# Mutating an antibody Fv against a Bacteroidota ubiquitin-like domain

The surface this antibody Fv covers combines strands, a helix and nearby loops, with acidic side chains scattered among hydrophobic ones. It belongs to the target, a ubiquitin-like domain-containing protein from Bacteroidota. All structures and binding changes here are computed predictions, not experimental observations.

Target: MADYNETSVINVIIRLMPGGDELDVELPLYSTGKEIIEELLNSDLVPRNDPQGNPYTYKLVSKDSGMEIVPEKSLHSLGVKAGNTLLMMPELVAGA

Starting Fv: VH: EVQLQQSGAELVKPGASVKLSCTASGFTLTIGFIHWVKQRPEQGLEWIGRIFMRDGVAKYDPKFQGKATITADTSSNSAYLQLSSLTSEDTAVYYCSRFELVIGLRYWGQGTLVTVSA VL: DIQMTQSPSSLSASLGGKVTITCKASQDINKYLAWYQHKPGKGPRLLIHYASTLQPGIPSRFSGSGSGRDYSFSISNLEPEDIATYYCLQSRSGFTFGGGTKLEIK

The predicted pose of the binder on its target:
Amino acid sequence: MADYNETSVINVIIRLMPGGDELDVELPLYSTGKEIIEELLNSDLVPRNDPQGNPYTYKLVSKDSGMEIVPEKSLHSLGVKAGNTLLMMPELVAGA
Amino acid sequence: EVQLQQSGAELVKPGASVKLSCTASGFTLTIGFIHWVKQRPEQGLEWIGRIFMRDGVAKYDPKFQGKATITADTSSNSAYLQLSSLTSEDTAVYYCSRFELVIGLRYWGQGTLVTVSA
Amino acid sequence: DIQMTQSPSSLSASLGGKVTITCKASQDINKYLAWYQHKPGKGPRLLIHYASTLQPGIPSRFSGSGSGRDYSFSISNLEPEDIATYYCLQSRSGFTFGGGTKLEIK
């Protein structure tokens, strides 16, 4: 018997780019892109800095919809579904 | 530095209730969960349940349904475990822990001993 | 529910030796398995996550491996401070500890 009122999470796949390693994770449904990126950085599974010592900027992109999981919006508000794949991608930051 | 500070030891009577606290410091509780784990004397670790601090929604192992109630207070950065209808089987050390994505239960409190004695 | 079968329940080994502890899951847990050291009076200490990834500050004489349903944990060059109870924890679906392995050093 499913009890949706006791479930505030969804399972998604995080693909770490460019290496392609995949993580099947349980995320709070109302988590924002910013919150998810911060937690992934804290896990030490991706580098925080490029070889020159500059911080990478990361983004999450839904493979299923092609849309960015923007830092300030939640998985729920962006319509992310269980089983979707989110690409964790470093952005190339041109010099300021 | 992440730290979880638990409330002090409890000596309680059978049939009573007790409420244990776990206060987090040194981090922002964004998408992490606080988990509760039981360790009976000379027995292993048992997962009780967890709570997502932001929405207050808890989940429990079926063995603890009706025994345990997990709540949260974001203003004090604290989670609570209430145990009801206490029996001698509830005598244990209770730990809180913070789940970190992929890593698991990385940060642990020092434990709270609950002794149920007539 | 995922069940975890941890073996052996107790071990006795000599200083400088090596021990191996196993955990078998009732279904595929895709390396969502962690290993903990637990000593009386202290909270559990995370040693290894994601089956084989050593936590910062944990000596390399601790190691883990495995995939699917079958996982192993080893301690080499045993030291007196390794006297503890060791647990695996699956986190693929819900959270389930193994039964624990009590390690003694003679």
């Amino acid at each position: 018997m499913a009890d949706y009122n006791e479930t505030s999470v969804i399972n998604v796949i995080i693909r770490l780019m460019p290496g392609g390693d995949e993580l099947d994770v349980e995320l709070p449904l109302y988590s924002t892109g910013k919150e998810i990126i911060e937690e992934l950085l804290n896990s030490d599974l991706v580098p925080r800095n490029d070889p020159q010592g500059n911080p990478y900027t990361y983004k999450l992109v839904s493979k299923d919809s092609g849309m960015e999981i923007v830092p300030e919006k939640s998985l729920h508000s962006l319509g992310v579904k269980a089983g979707n794949t989110l690409l964790m991608m470093p952005e190339l930051v041109a010099g300021a | 530095e992440v730290q979880l500070q638990q409330s002090g030891a409890e000596l309680v009577k059978p049939g009573a209730s007790v409420k244990l606290s776990c206060t987090a410091s040194g981090f922002t509780l964004t998408i992490g969960f606080i988990h509760w784990v039981k360790q009976r004397p000379e027995q292993g670790l048992e997962w009780i349940g967890r709570i997502f601090m932001r929405d207050g929604v808890a989940k429990y192992d079926p063995k603890f349904q009706g025994k345990a109630t997990i709540t949260a207070d974001t203003s004090s950065n604290s989670a609570y475990l209430q145990l009801s209808s206490l029996t001698s089987e509830d005598t244990a050390v209770y730990y809180c822990s913070r789940f970190e994505l992929v890593i698991g239960l990385r940060y642990w409190g020092q434990g709270t001993l609950v002794t149920v004695s007539a | 529910d995922i069940q975890m079968t941890q073996s052996p329940s107790s071990l006795s080994a000599s200083l400088g030796g090596k021990v191996t502890i196993t955990c078998k899951a009732s279904q595929d847990i895709n390396k969502y398995l962690a290993w903990y050291q637990h000593k009386p009076g202290k909270g559990p200490r995370l040693l290894i996550h994601y089956a084989s990834t050593l936590q910062p500050g944990i000596p390399s004489r601790f190691s883990g491996s495995g995939s699917g349903r079958d996982y192993s944990f080893s301690i080499s060059n045993l030291e007196p401070e390794d006297i503890a109870t060791y647990y695996c924890l699956q986190s693929r679906s819900g959270f389930t500890f193994g039964g624990g392995t009590k390690l003694e050093i003679k």

Numbering is sequential along each chain and follows no antibody scheme. The parent sequence is the best design so far, and each mutant is made from it.

## 1. Light-chain R92->H

Judged against the parent sequence, light-chain R92->H confers essentially no change in predicted binding. The CDR-L3 arginine forms a salt bridge with target D24, whereas histidine finds no lasting partner. The bridge therefore seems dispensable in this setting, at least with histidine as the replacement. Arginine stays.

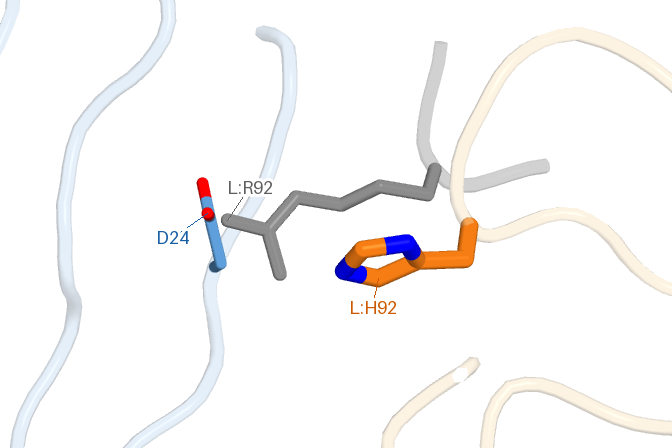
Light-chain R92->H, with the old side chain in gray, the new one in orange and target D24 in blue. In every panel, a dashed line is a polar contact in that particular model; a bond that most other predictions lack is treated as absent in the text.

## 2. Heavy-chain D55->Q

Taken on its own, heavy-chain D55->Q appears to strongly disfavor binding in the model. The CDR-H2 aspartate hydrogen-bonds to S8 in a target loop. The mutant cannot be placed reliably, so its contacts are unknown. Glutamine is longer and uncharged, and may not fit where a short hydrogen-bond acceptor does. The mutation is dropped.

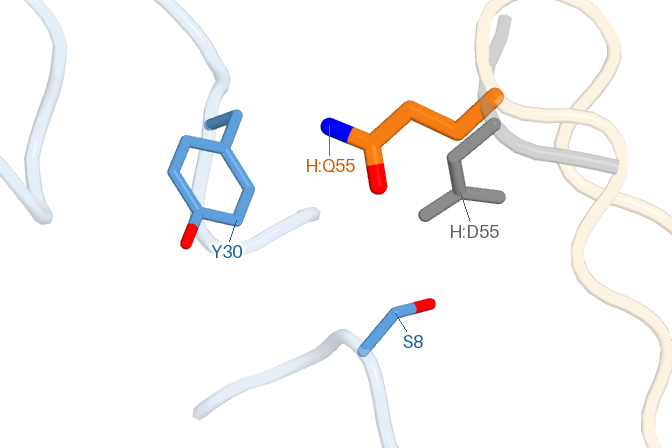
Heavy-chain D55->Q overlaid on the parent pose, with target S8 and Y30.

## 3. Heavy-chain R98->G and light-chain Y50->P

Computed against the parent sequence, heavy-chain R98->G with light-chain Y50->P is strongly negative for binding. In the parent, the CDR-H3 arginine forms a salt bridge with target E39 and the CDR-L2 tyrosine rests on target L23. No dependable complex emerges for the mutant. Glycine loosens a backbone and proline constrains it, so either could disturb its loop as well as remove a contact. Their effects cannot be separated, and neither is kept.

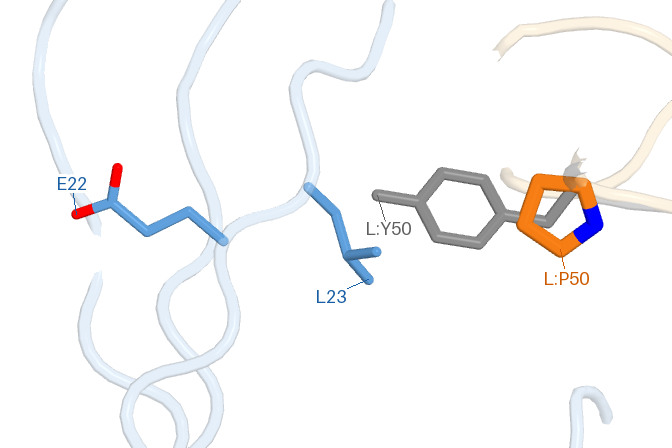
Light-chain Y50->P superimposed on the parent pose, with target E22 and L23.

## 4. Light-chain Y32->H

Of the parent sequence and the light-chain Y32->H mutant, the better predicted binder is the mutant. The CDR-L1 tyrosine hydrogen-bonds to the backbone of target D24. Histidine keeps that bond and also packs against target L23 and D24, suggesting that the smaller polar ring sits more snugly along the strand. Heavy-chain T30 loses its contact with target E35, evidently a tolerable cost. This mutant becomes the parent sequence.

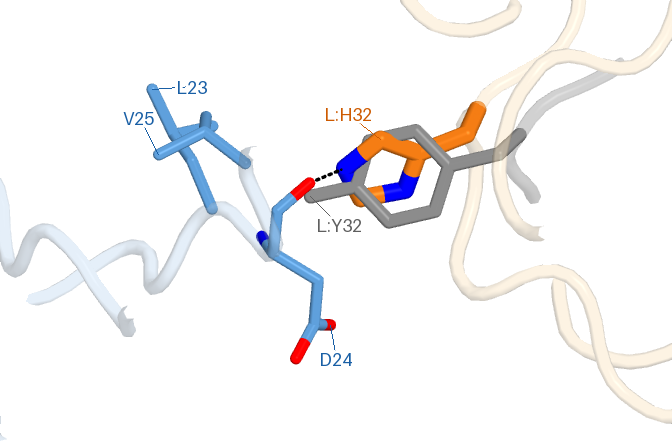
Light-chain Y32->H beside target L23, D24 and V25.

## 5. Heavy-chain R106->K and light-chain R92->T

Given heavy-chain R106->K and light-chain R92->T, predicted binding drops sharply. The CDR-H3 arginine only grazes target N42, while the CDR-L3 arginine pairs with target D24. The mutant's placement is too uncertain to read. Lysine preserves a charge and threonine removes one, which makes the light-chain mutation the more natural suspect, but this pair does not isolate it. Both are discarded.

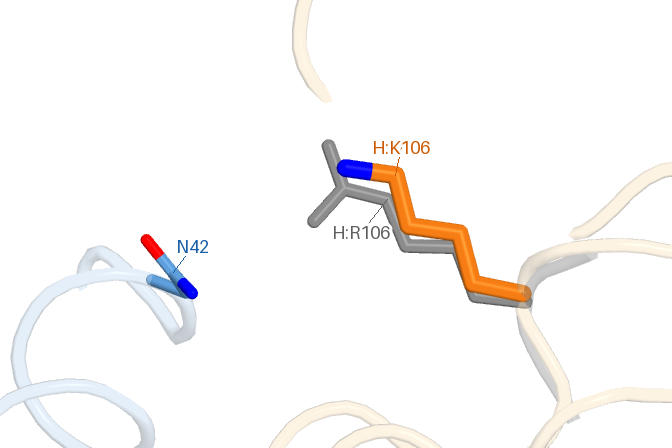
Heavy-chain R106->K laid over the parent pose, with target N42.

## 6. Light-chain R92->S

The light-chain R92->S mutant is expected to bind far more weakly than the parent sequence. Serine cannot form the salt bridge to target D24, and the model settles on no trustworthy arrangement. Charge alone is an incomplete explanation, since histidine is tolerated in mutant 1. The position may need a larger side chain than serine or threonine, or the bridge may matter more alongside light-chain H32. Arginine is retained.

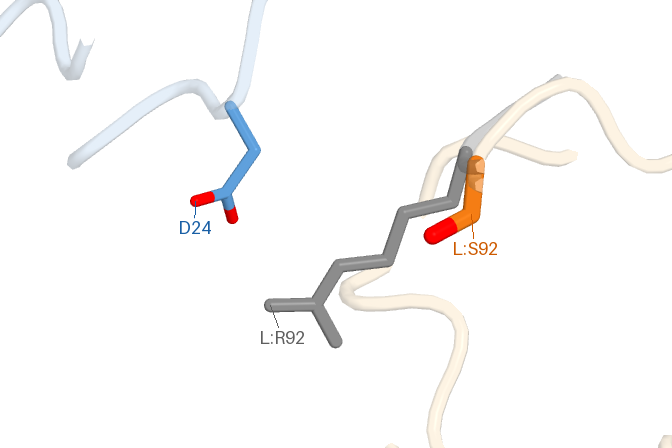
Light-chain R92->S overlaid on the parent pose, with target D24.

## 7. Light-chain Y50->I

Judged against the parent sequence, light-chain Y50->I leaves modelled binding about the same. In this parent the tyrosine hydrogen-bonds to the backbone of target E22 and lies against target L23 and L45. Isoleucine merely brushes L23.

Elsewhere, heavy-chain F52 and D55 gain contacts with target T7 and heavy-chain V57 reaches target E6, while heavy-chain F33 leaves target V9. The gains may offset the losses. Tyrosine stays.

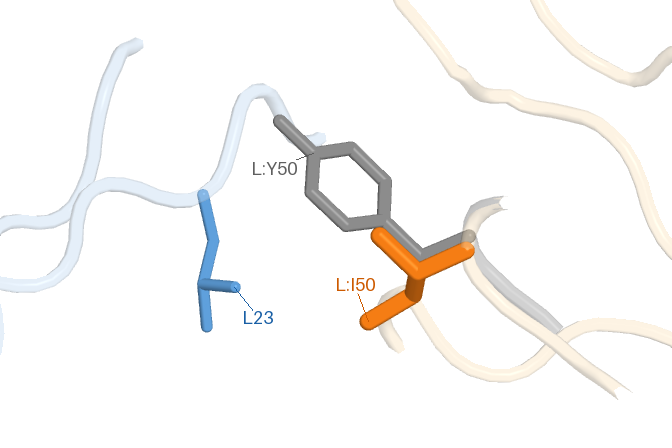
Light-chain Y50->I near target L23, with the parent laid onto the mutant's pose.

## 8. Heavy-chain I103->N

Taken on its own, heavy-chain I103->N appears to favor binding in the prediction. The CDR-H3 isoleucine contacts target N42 and S43 at the end of the helix, and asparagine keeps only S43. An amide plausibly suits this polar edge better than a hydrocarbon does. Heavy-chain F52 also gains packing with target V9, and heavy-chain D55 with target S8, so some benefit may be indirect. The mutation is carried forward.

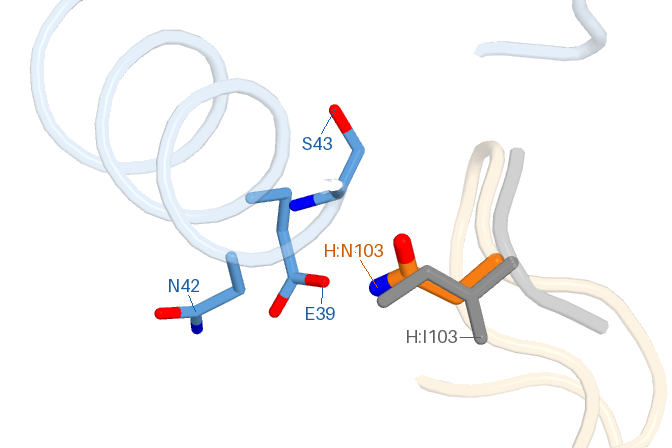
Heavy-chain I103->N with target E39, N42 and S43.

## 9. Heavy-chain I31->F and V102->I

Computed against the parent sequence, heavy-chain I31->F with V102->I is positive for binding. In CDR-H1, isoleucine only skims target P28 and E35 in this parent, while phenylalanine spreads across target P28, S31, E35, I36 and E39. A broad ring may better cover this junction of strand and helix.

In CDR-H3, valine touches target L23, and the larger isoleucine also reaches target L45. Heavy-chain D55 trades packing with target S8 for a hydrogen bond to target T7. This comparison alone cannot divide the credit, and both mutations enter the parent sequence.

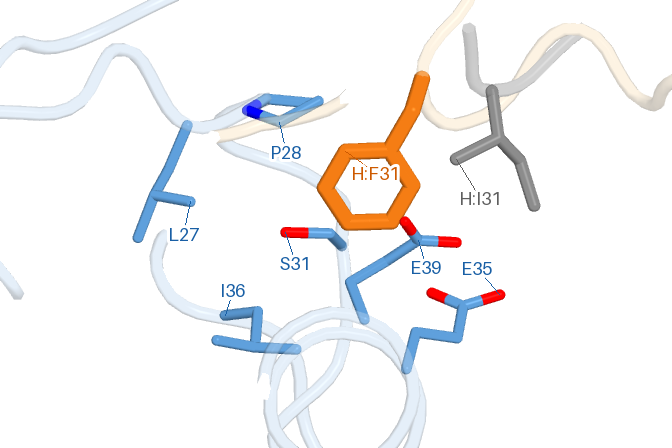
Heavy-chain I31->F with target L27, P28, S31, E35, I36 and E39.

## 10. Heavy-chain N103->I

Given the reversion heavy-chain N103->I, predicted binding drops. Asparagine has no persistent target contact in this parent, whereas isoleucine leans on target S43. Heavy-chain D55 and I102 also gain packing, though light-chain Y50 loses target D21. The contacts do not readily explain the drop, but it agrees with mutant 8. Asparagine may help through solvation or loop shape, and it stays.

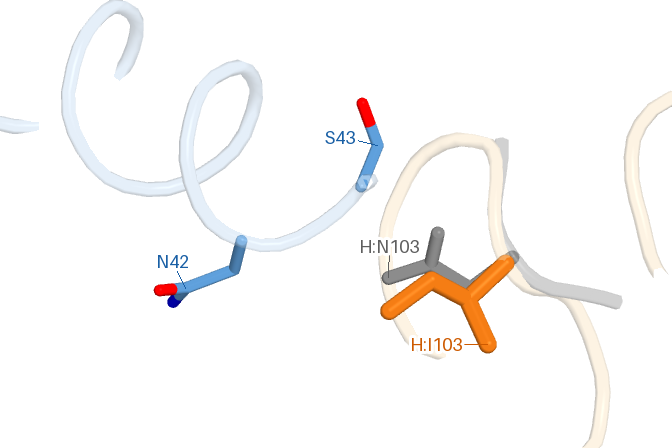
Heavy-chain N103->I beside target N42 and S43.

## 11. Heavy-chain F52->T

The heavy-chain F52->T mutant is expected to show much weaker binding than the parent sequence. The CDR-H2 phenylalanine covers target V9 and P28, while threonine instead touches and hydrogen-bonds to target S8. Heavy-chain D55 loses its hydrogen bonds to target T7 and the S8 backbone, and heavy-chain F31 leaves target I36.

Heavy-chain R54 gains contacts with target Y30 and a salt bridge to target E35. These apparently cannot replace the hydrophobic cover and the hydrogen bonds around it. Phenylalanine is retained.

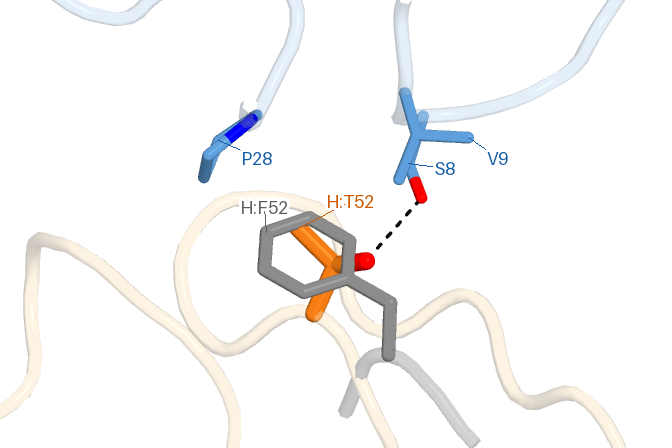
Heavy-chain F52->T with target S8, V9 and P28.

## 12. Heavy-chain F99->Y

Judged against the parent sequence, heavy-chain F99->Y confers no appreciable change in predicted binding. Neither ring at this CDR-H3 position steadily engages the target, so the added hydroxyl presumably has little to offer the interface. The parent sequence is unchanged.

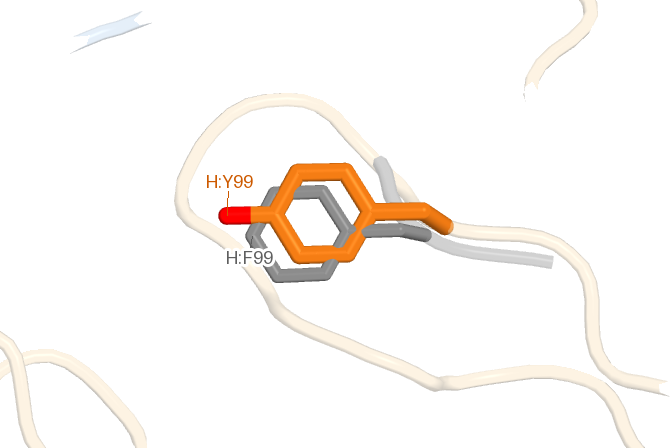
Heavy-chain F99->Y, with no target residue near enough to draw.

## 13. Heavy-chain I102->V

Taken on its own, heavy-chain I102->V appears binding-neutral in the model. Both side chains sit against target L23 and L45, and valine also meets target S43. Either branched hydrophobic residue seems to suit these leucines. Because this reversion undoes half of mutant 9 without evident cost, heavy-chain I31->F is the likely source of that gain. Isoleucine stays.

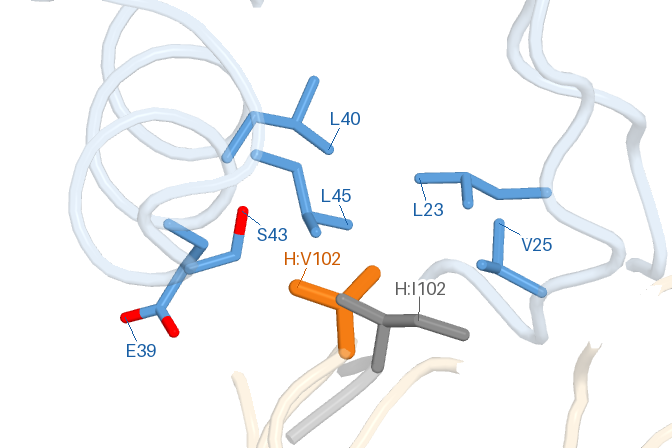
Heavy-chain I102->V with target L23, V25, E39, L40, S43 and L45.

## 14. Heavy-chain L101->T and light-chain T53->Y

Computed against the parent sequence, heavy-chain L101->T with light-chain T53->Y is strongly negative for binding. The CDR-H3 leucine nestles between target V25 on the strand and target E39 and L40 on the helix. The CDR-L2 threonine contacts target L45. The mutant has no reliable docking geometry. Threonine may underfill the leucine's site, tyrosine may crowd its neighbors, or both. Neither mutation is kept.

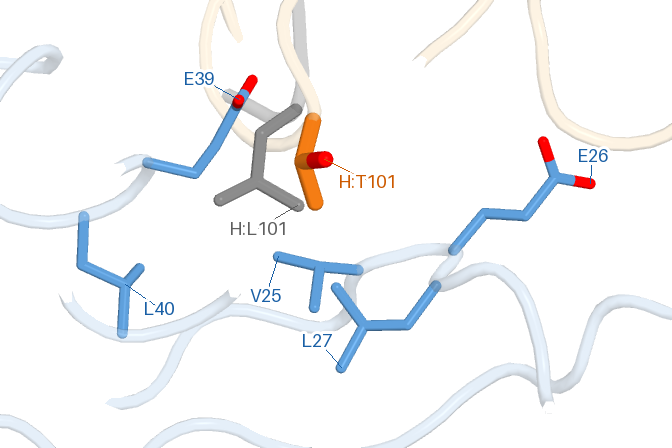
Heavy-chain L101->T with target V25, E26, L27, E39 and L40.

## 15. Heavy-chain L101->R

Of the parent sequence and the heavy-chain L101->R mutant, the better predicted binder is the parent, by a wide margin. Leucine's fit against target V25, E39 and L40 gives way to a complex the model cannot resolve. Despite the acidic residues nearby, the site probably needs a nonpolar occupant, and burying a long, charged side chain would be costly. Leucine remains.

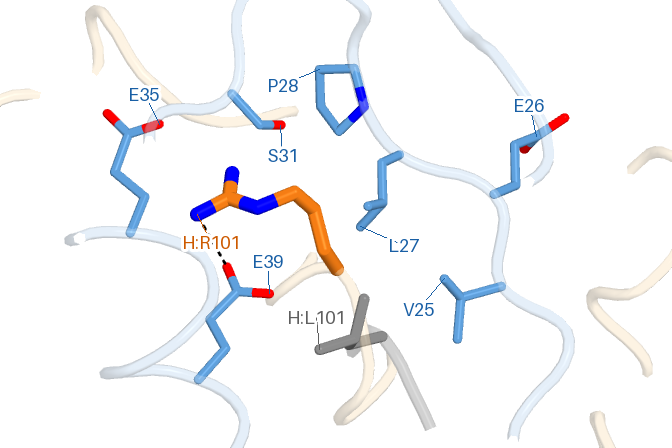
Heavy-chain L101->R with target V25, E26, L27, P28, S31, E35 and E39.

## 16. Heavy-chain R54->G

Given heavy-chain R54->G, predicted binding stays about level. The CDR-H2 arginine has no stable target partner in this parent, and glycine makes only a glancing contact with target S8. The salt bridge to target E35 seen in the starting design is already absent, so there seems to be little to lose. The mutation is not carried forward.

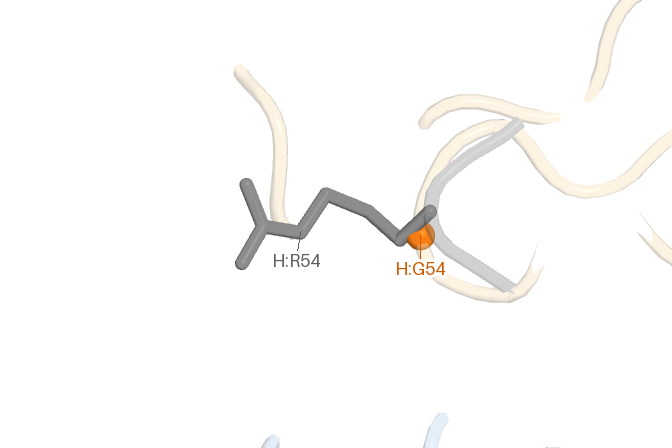
Heavy-chain R54->G, with no target residue within drawing range.

## The best design

The best design is mutant 9, which is predicted to bind far better than the starting Fv. It carries light-chain Y32->H and heavy-chain I31->F, V102->I and I103->N.

Final Fv: VH: EVQLQQSGAELVKPGASVKLSCTASGFTLTFGFIHWVKQRPEQGLEWIGRIFMRDGVAKYDPKFQGKATITADTSSNSAYLQLSSLTSEDTAVYYCSRFELINGLRYWGQGTLVTVSA VL: DIQMTQSPSSLSASLGGKVTITCKASQDINKHLAWYQHKPGKGPRLLIHYASTLQPGIPSRFSGSGSGRDYSFSISNLEPEDIATYYCLQSRSGFTFGGGTKLEIK

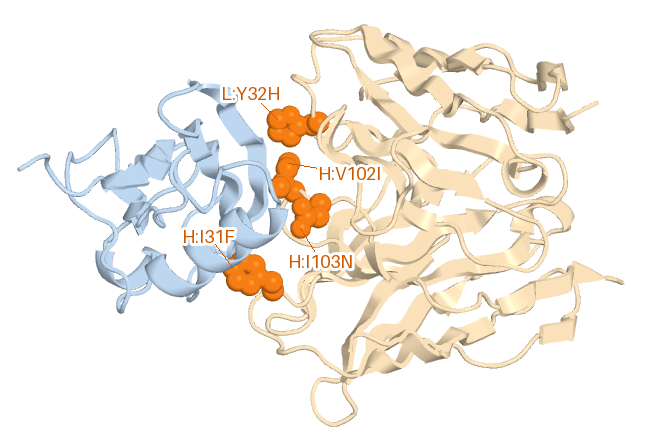
The whole final complex, with the target in pale blue, the binder in pale orange and side chains that differ from the start as orange spheres.

## What this target wants from a binder

The predictions favor a hydrophobic center supplied by the heavy chain. Aromatic F31 covers target P28 and the adjacent helix, while F52 covers target V9 and P28 alongside the untested heavy-chain F33. Heavy-chain L101 fits between target V25 and L40, and either valine or isoleucine at heavy-chain position 102 serves target L23 and L45.

Around that center, the predictions favor well-fitted polar groups: heavy-chain D55 at target T7 and S8, light-chain H32 at the backbone of target D24, and light-chain R92 at its carboxylate. Heavy-chain R50 and K59 form salt bridges with target E26, though no mutant tests them. Asparagine is preferred over isoleucine at heavy-chain position 103, even without a lasting contact. Heavy-chain positions 54 and 99 tolerate the replacements tried, and light-chain position 50 tolerates isoleucine.

The modelled results argue against arginine at heavy-chain position 101, a small polar residue in place of heavy-chain F52, glutamine in place of heavy-chain D55 and serine in place of light-chain R92. Acidic as this surface is, the predictions favor keeping its hydrophobic patches under nonpolar side chains, with positive charge placed where it can meet a carboxylate.